Designing a nanobody against a PqqD family protein

Target, a PqqD family protein from Lachnospiraceae: MLNSTGYYKHILKCSEQMEDGRMILFDPDSGKTHVLNATAGKIYRLCTNTAPEGIALSILEEGMDVDKEVILEDVCDTIQNFVELKIIAAI

Starting nanobody (VHH): EVQLVESGGGLVKPGGSLRLSCAASGRNVRIKAMAWFRQAPGKEREFVSAIDDDGIALYADSVKGRFTISRDNAKNSLYLQMNSLRAEDTAVYYCAAAKSGIRSDDEDYYAYWGQGTLVTVSS

Folding the sequences together gives this model.
Amino acid sequence: MLNSTGYYKHILKCSEQMEDGRMILFDPDSGKTHVLNATAGKIYRLCTNTAPEGIALSILEEGMDVDKEVILEDVCDTIQNFVELKIIAAI
Amino acid sequence: EVQLVESGGGLVKPGGSLRLSCAASGRNVRIKAMAWFRQAPGKEREFVSAIDDDGIALYADSVKGRFTISRDNAKNSLYLQMNSLRAEDTAVYYCAAAKSGIRSDDEDYYAYWGQGTLVTVSS
């Protein structure tokens, strides 16, 4: 469930970020590792100050050949996955 | 909905090789990440390897250098080449998949699962 304010805080900090935007997050409590592709990394970085619709527009501006509604669904799904994995939390 | 079907399991001697396959099927489902997990008798299910649609892989330390994950995006098929097999590799191997661009060793991330294929490494 998305936060009513639309913003999140990072719980897991980035262990390593690649020049292409990929990110590695390590959870020291569970020992789990999450590797975000470039798009998921962008969502992680923007979700602290940008609503999902704004994130989707930013992704669309990168020249994606996909409808905005599909991108928005992917953004929302990714944010939900981040919350379930305790990568981020609602403010 | 996505259906995942594993194949290629069997009996192999230590030091041998085996190649697992997973066919993903379903309509209008975007799959971004696929993974292999395994469960040995009496043990918790554990991460083996994951790959996303750009072909970049993540491996558990225990299989690194011996196992190779690969993917055919046109067929939505996932593969695991297992070399230098050891008795401790004996397990049911599961194919798993997710819609987001995350390769995770956390099994709770993956929404879709196959029924598994048994690999036995024994003299």

The site combines a strand with a helical face. The binder's CDR3 loop pairs backbone to backbone with target Thr33 and Val35 on the strand, and with Asn37 just beyond it. Binder side chains also reach target Asp74, Asp77, Asn81, Phe82 and Leu85 on the helical face, while CDR2 lies against target Arg22 and Val35. Numbering is sequential along each chain and follows no antibody scheme.

All structures and binding effects here are computed predictions, so experiments might show something different. Each mutant is made from, and compared with, the best design so far, called the template.

(1) Problem. Is binding to the target preserved in the Ser100Tyr mutant? Solution. No, predicted binding is greatly reduced. Ser100, in the binder's CDR3, hydrogen-bonds to target Asn81, whereas the mutant has no reliable bound pose. Tyrosine also has a hydroxyl, but its ring is probably too large to fit against the helix.

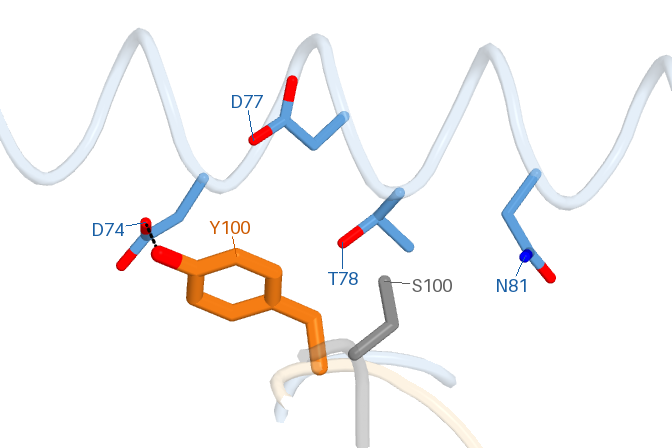
Ser100Tyr near target Asp74, Asp77, Thr78 and Asn81, with the old side chain gray, the new one orange and target residues blue. Only one of the repeated predictions is pictured each time, with dashes for its possible hydrogen bonds; the description keeps to bonds found in a majority of the models.

(2) Problem. Does Gly101Glu leave the target bound more firmly than the template does? Solution. No, far less firmly, by prediction. Binder Gly101 in CDR3 makes a backbone hydrogen bond with target Asn37. The mutant cannot be placed with confidence, so the cause is uncertain, but a position that holds glycine may have little room for a side chain.

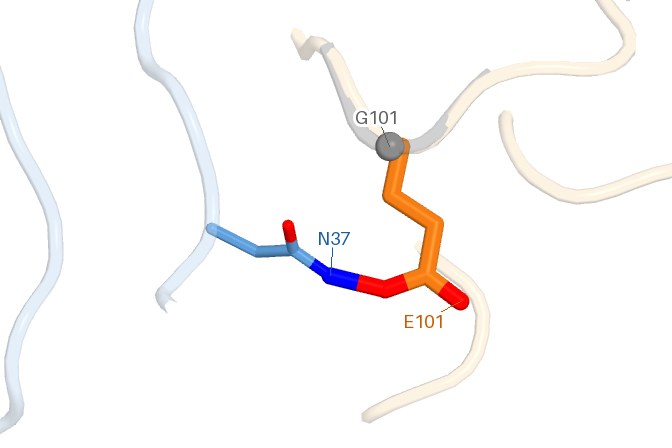
Gly101Glu beside target Asn37.

(3) Problem. Is Ile56Gly likely to harm binding? Solution. No, it is predicted to help. Ile56 in the binder's CDR2 rests against target Arg22, while glycine makes no lasting contact with the target. That packing appears dispensable, although the contacts do not explain why removing it helps. Ile56Gly is carried forward in the template.

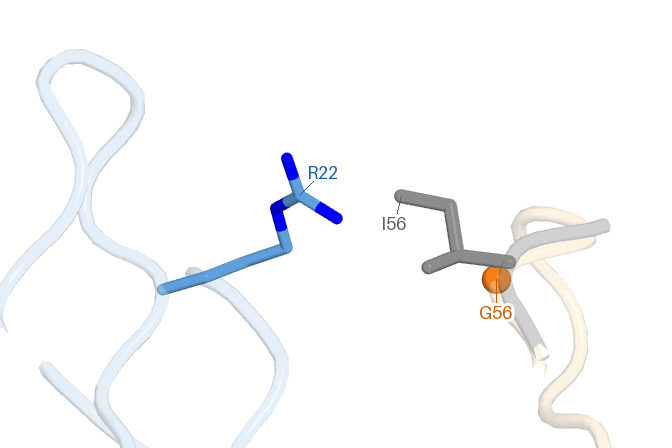
Ile56Gly beside target Arg22.

(4) Problem. Is the Asp105Val mutant affinity-enhancing, affinity-reducing or neutral? Solution. It is computed to be strongly affinity-reducing. Binder Asp105 in CDR3 lies against target Lys32 and Thr33, and bonds to the Thr33 backbone through its own backbone and its side chain. Valine keeps only the packing against target Lys32. Elsewhere, binder Asp53 gains a hydrogen bond to target Asn37 and binder Asp106 a salt bridge to target Lys32, but these apparently cannot replace the lost bonds to the strand.

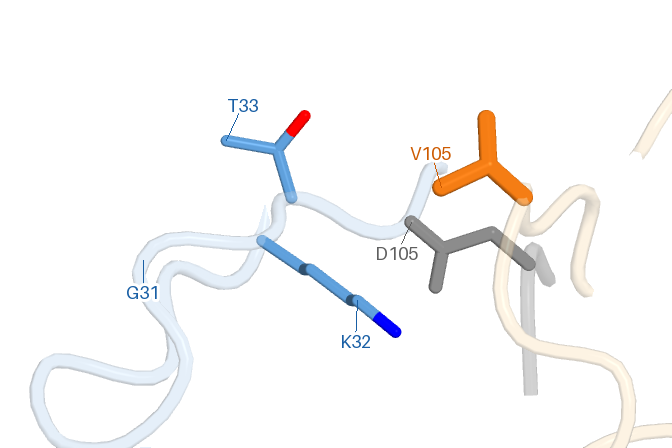
Asp105Val with target Gly31, Lys32 and Thr33.

(5) Problem. Does Asp106Asn make the nanobody a weaker binder? Solution. Yes, it is predicted to be weaker. Binder Asp106 in CDR3 touches target Lys32 and Leu85, and asparagine loses the contact with Leu85. Since the side chains are similar in size, the missing negative charge beside the target's lysine may also matter.

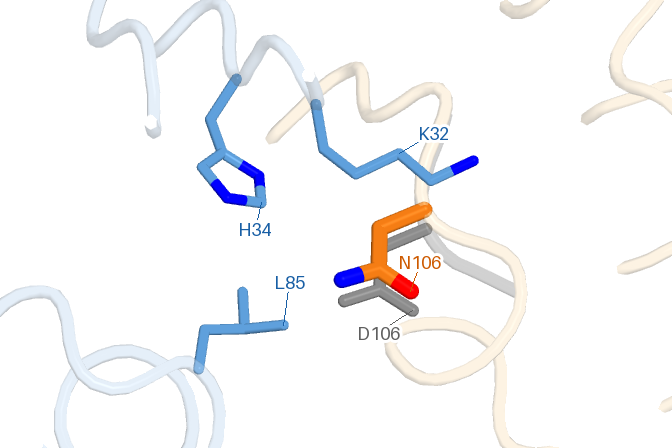
Asp106Asn with target Lys32, His34 and Leu85.

(6) Problem. Does Arg30Gly improve recognition of the target? Solution. No, modelled recognition worsens. In the current template, Arg30 of the binder's CDR1 forms salt bridges with target Glu73 and Asp74. Glycine has neither the charge nor the reach to engage this acidic patch, and it keeps no stable target contact.

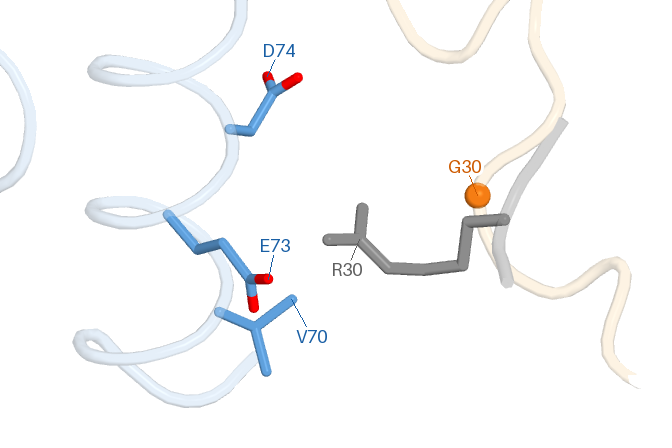
Arg30Gly with target Val70, Glu73 and Asp74.

(7) Problem. Is binding preserved with Arg30Leu? Solution. No, it is expected to fall. The salt bridges to target Glu73 and Asp74 disappear again. Leucine could in principle pack against the nearby target Val70, but it finds no consistent partner, so hydrophobic bulk seems a poor substitute for charge here.

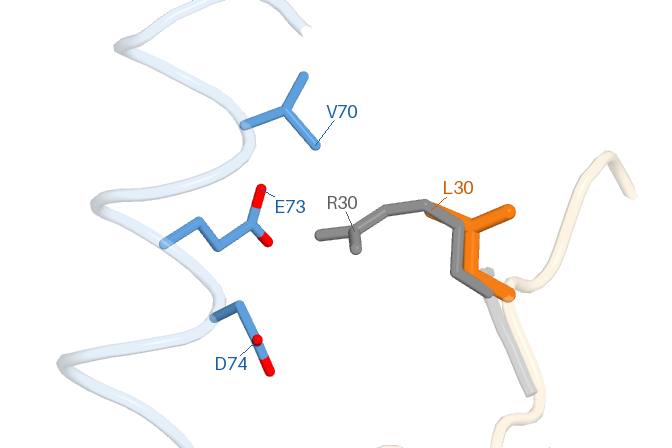
Arg30Leu with target Val70, Glu73 and Asp74.

(8) Problem. Would you expect the Arg30Tyr mutant to hold the target more firmly than the template does? Solution. No, the predicted hold is less firm. Tyrosine can donate a hydrogen bond to a carboxylate, yet it settles on neither target Glu73 nor Asp74. With glycine and leucine also doing worse, the lost salt bridges are the likeliest shared cause in this template.

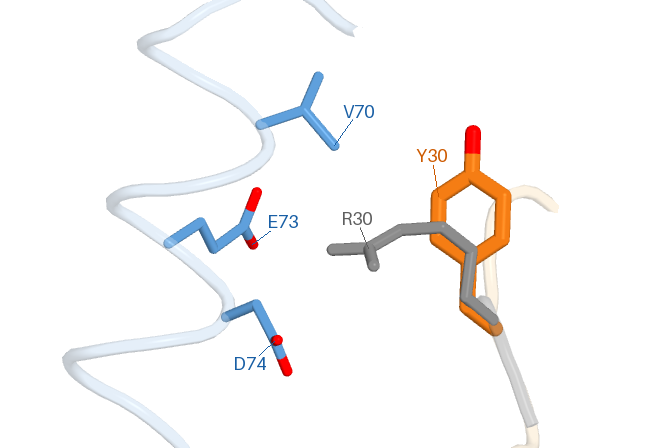
Arg30Tyr with target Val70, Glu73 and Asp74.

(9) Problem. Is Lys32Tyr, in the binder's CDR1, likely to be harmful? Solution. Yes, it is predicted to be very harmful. The lysine forms a salt bridge with target Asp74, whereas tyrosine packs against Asp74 and hydrogen-bonds to it and to Asp77. The pose shifts, bringing binder Ile31 and Asp53 into hydrogen bonds with target Asn37, and Ile31 against target Asp74. Meanwhile binder Arg30 loses target Glu73, and binder Leu58 and Arg103 stop packing against target Val35. Accommodating the ring seems to cost more than the new contacts return.

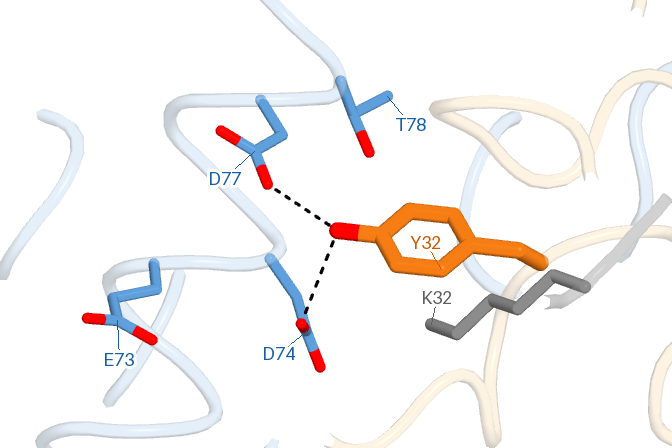
Binder Lys32Tyr with target Glu73, Asp74, Asp77 and Thr78.

(10) Problem. How should Gly101Met be classified: affinity-enhancing, affinity-reducing or neutral? Solution. It is sharply affinity-reducing in the prediction. Methionine keeps the backbone bond to target Asn37 and adds packing against Asn37 and Thr39. Binder Ser100 and Asp106 gain packing with target Asn81 and His34 respectively, but binder Leu58 leaves target Val35. Taken with the glutamate mutant, this suggests that a side chain here disturbs the seating of the loop, even when it adds contacts.

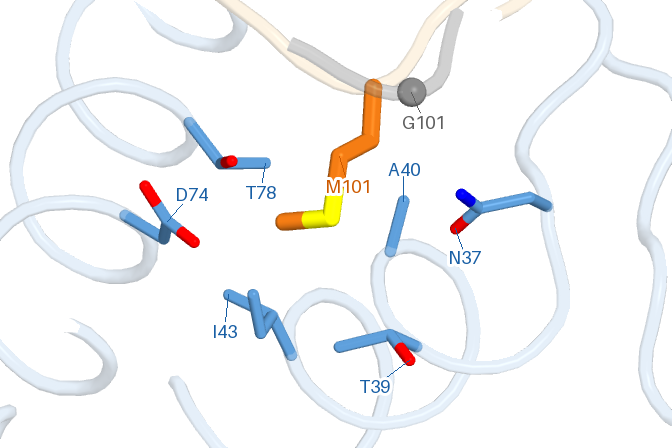
Gly101Met with target residues including Asn37, Thr39 and Ala40.

(11) Problem. Does Asp105Thr make this a weaker binder of the target? Solution. No, it is predicted to make a stronger one. Threonine gives up aspartate's packing against target Lys32 and Thr33 but keeps the hydrogen bonds to the Thr33 backbone. Valine has nearly the same shape and fares badly, so the position probably needs a side-chain oxygen that can bond to the strand, with no charge required. Asp105Thr joins Ile56Gly in the template.

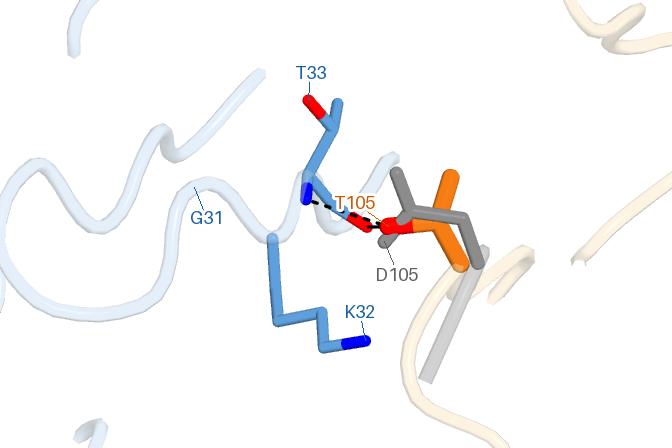
Asp105Thr with target Gly31, Lys32 and Thr33.

(12) Problem. Does Arg30Ser confer better recognition of the target? Solution. No, computed recognition is about the same. In the new template, binder Arg30 pairs with target Asp74 but no longer with Glu73, and serine makes no persistent contact. Arginine may simply have less to contribute now, although serine itself is untested in the earlier template. Arg30 stays.

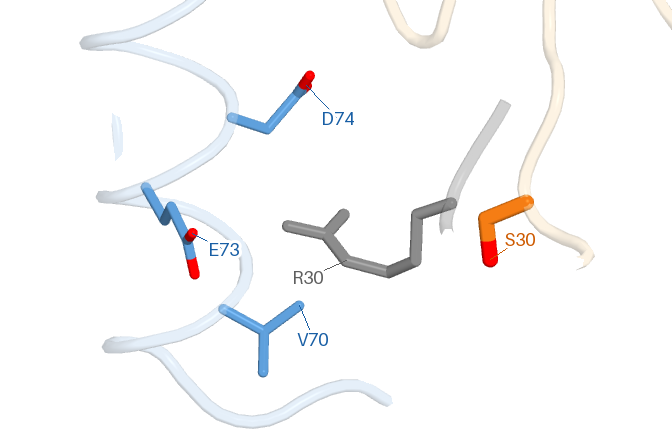
Arg30Ser with target Val70, Glu73 and Asp74.

(13) Problem. Does the Ser100Thr mutant preserve binding? Solution. Predicted binding is preserved and improved. Threonine retains serine's hydrogen bond to target Asn81 and adds packing against target Asp77 and Thr78. Its extra methyl group plausibly fills a small space on the helix that cannot take a tyrosine ring. Ser100Thr enters the template.

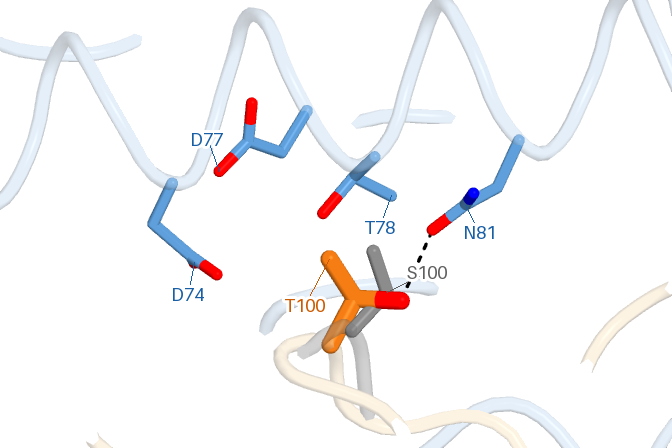
Ser100Thr with target Asp74, Asp77, Thr78 and Asn81.

(14) Problem. Do you think Ser104Leu leaves the target more firmly bound than the template does? Solution. No, it is expected to be much less firmly bound. Binder Ser104 in CDR3 hydrogen-bonds to target His34, and the mutant yields no trustworthy pose. Leucine's side chain cannot make that bond, and its bulk may also crowd the neighboring backbone pairing.

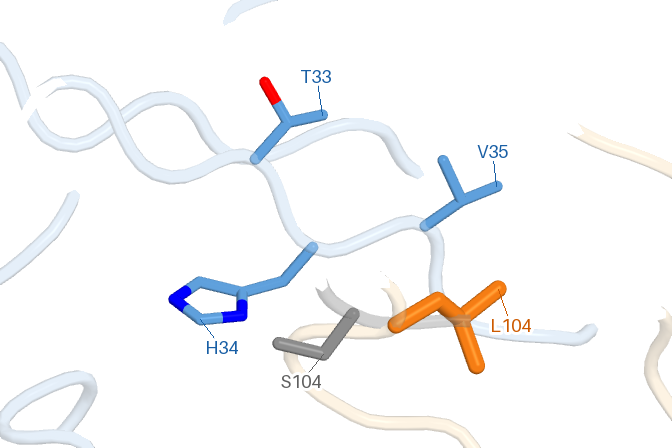
Ser104Leu laid onto the template's pose, with target Thr33, His34 and Val35.

(15) Problem. Is Lys99Arg likely to hurt binding? Solution. No, it is predicted to be neutral. Binder Lys99 in CDR3 forms a salt bridge with target Asp77, and arginine keeps it while also reaching target Glu73. The added pairing brings no clear gain, perhaps because surface salt bridges compete with water. The template keeps lysine.

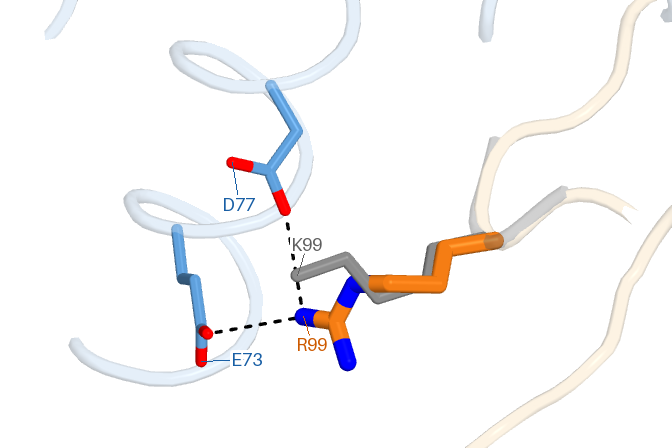
Lys99Arg with target Glu73 and Asp77.

(16) Problem. Does Arg30Met count as affinity-enhancing, affinity-reducing or neutral? Solution. It is modelled as neutral. In this template, binder Arg30 only grazes target Val70, and methionine makes no regular contact. This fits the idea that replacing the arginine is costly only when it is well engaged with the acidic patch. The change is not kept.

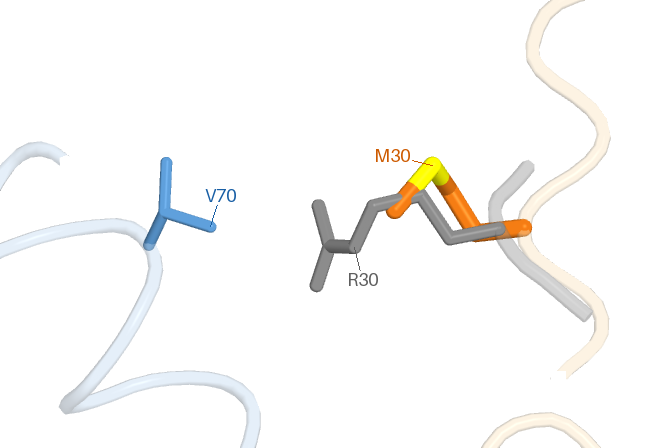
Arg30Met beside target Val70.

(17) Problem. Does Thr105Val weaken the binder? Solution. Yes, predicted binding is far weaker. Binder Thr105 hydrogen-bonds to the backbone of target Thr33, while the mutant has no dependable pose. The change only swaps a hydroxyl for a methyl group, which supports the inference that this position needs a polar side chain. Threonine stays.

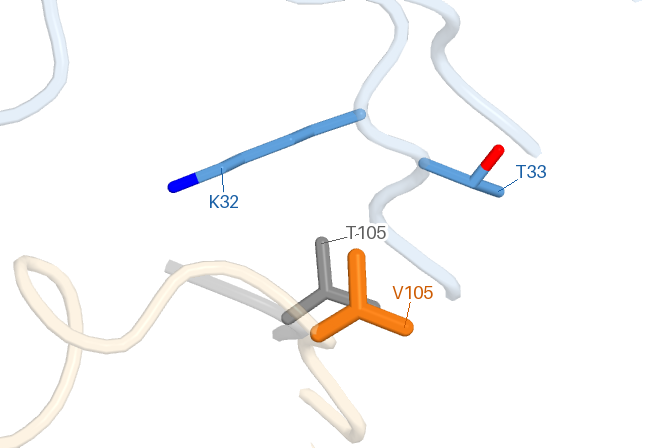
Thr105Val with target Lys32 and Thr33.

The best design overall carries Ile56Gly, Ser100Thr and Asp105Thr. It is predicted to bind far better than the starting nanobody, and its interface is modelled with confidence.

Final sequence: EVQLVESGGGLVKPGGSLRLSCAASGRNVRIKAMAWFRQAPGKEREFVSAIDDDGGALYADSVKGRFTISRDNAKNSLYLQMNSLRAEDTAVYYCAAAKTGIRSTDEDYYAYWGQGTLVTVSS

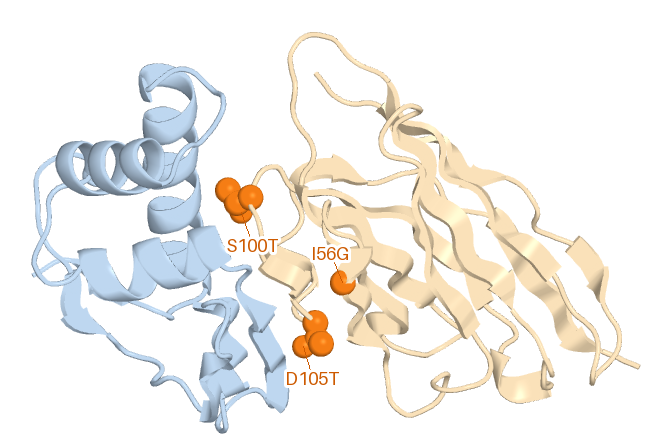
The final complex, with the target pale blue, the binder pale orange and side chains that differ from the start as orange spheres.

The predictions favor a CDR3 that lies closely along the target's strand, with the backbones of binder Gly101, Arg103 and Thr105 bonded to target Asn37, Val35 and Thr33 respectively. They favor glycine at binder position 101 and small hydroxyl-bearing side chains nearby: threonine at 100 for target Asn81, serine at 104 for target His34, and threonine at 105 for the target's Thr33 backbone.

Around this core, binder Lys32 and Lys99 supply positive charge for target Asp74 and Asp77, and arginine serves equally well at 99. Aspartate is preferred to asparagine at binder position 106, beside target Lys32. Binder Ile102 packs against target His34, Leu36 and Phe82, binder Leu58 against target Val35, and binder Tyr109 against target Asn81 and Leu85, though no mutant tests these positions directly. Binder position 56 needs no side chain, and binder Arg30 appears to matter only when it bridges target Glu73 as well as Asp74.

The predictions argue against bulky residues at binder positions 100, 101 and 104, valine at 105 and tyrosine at 32. Extra contacts seem worth little here if they come at the expense of the fit along the strand.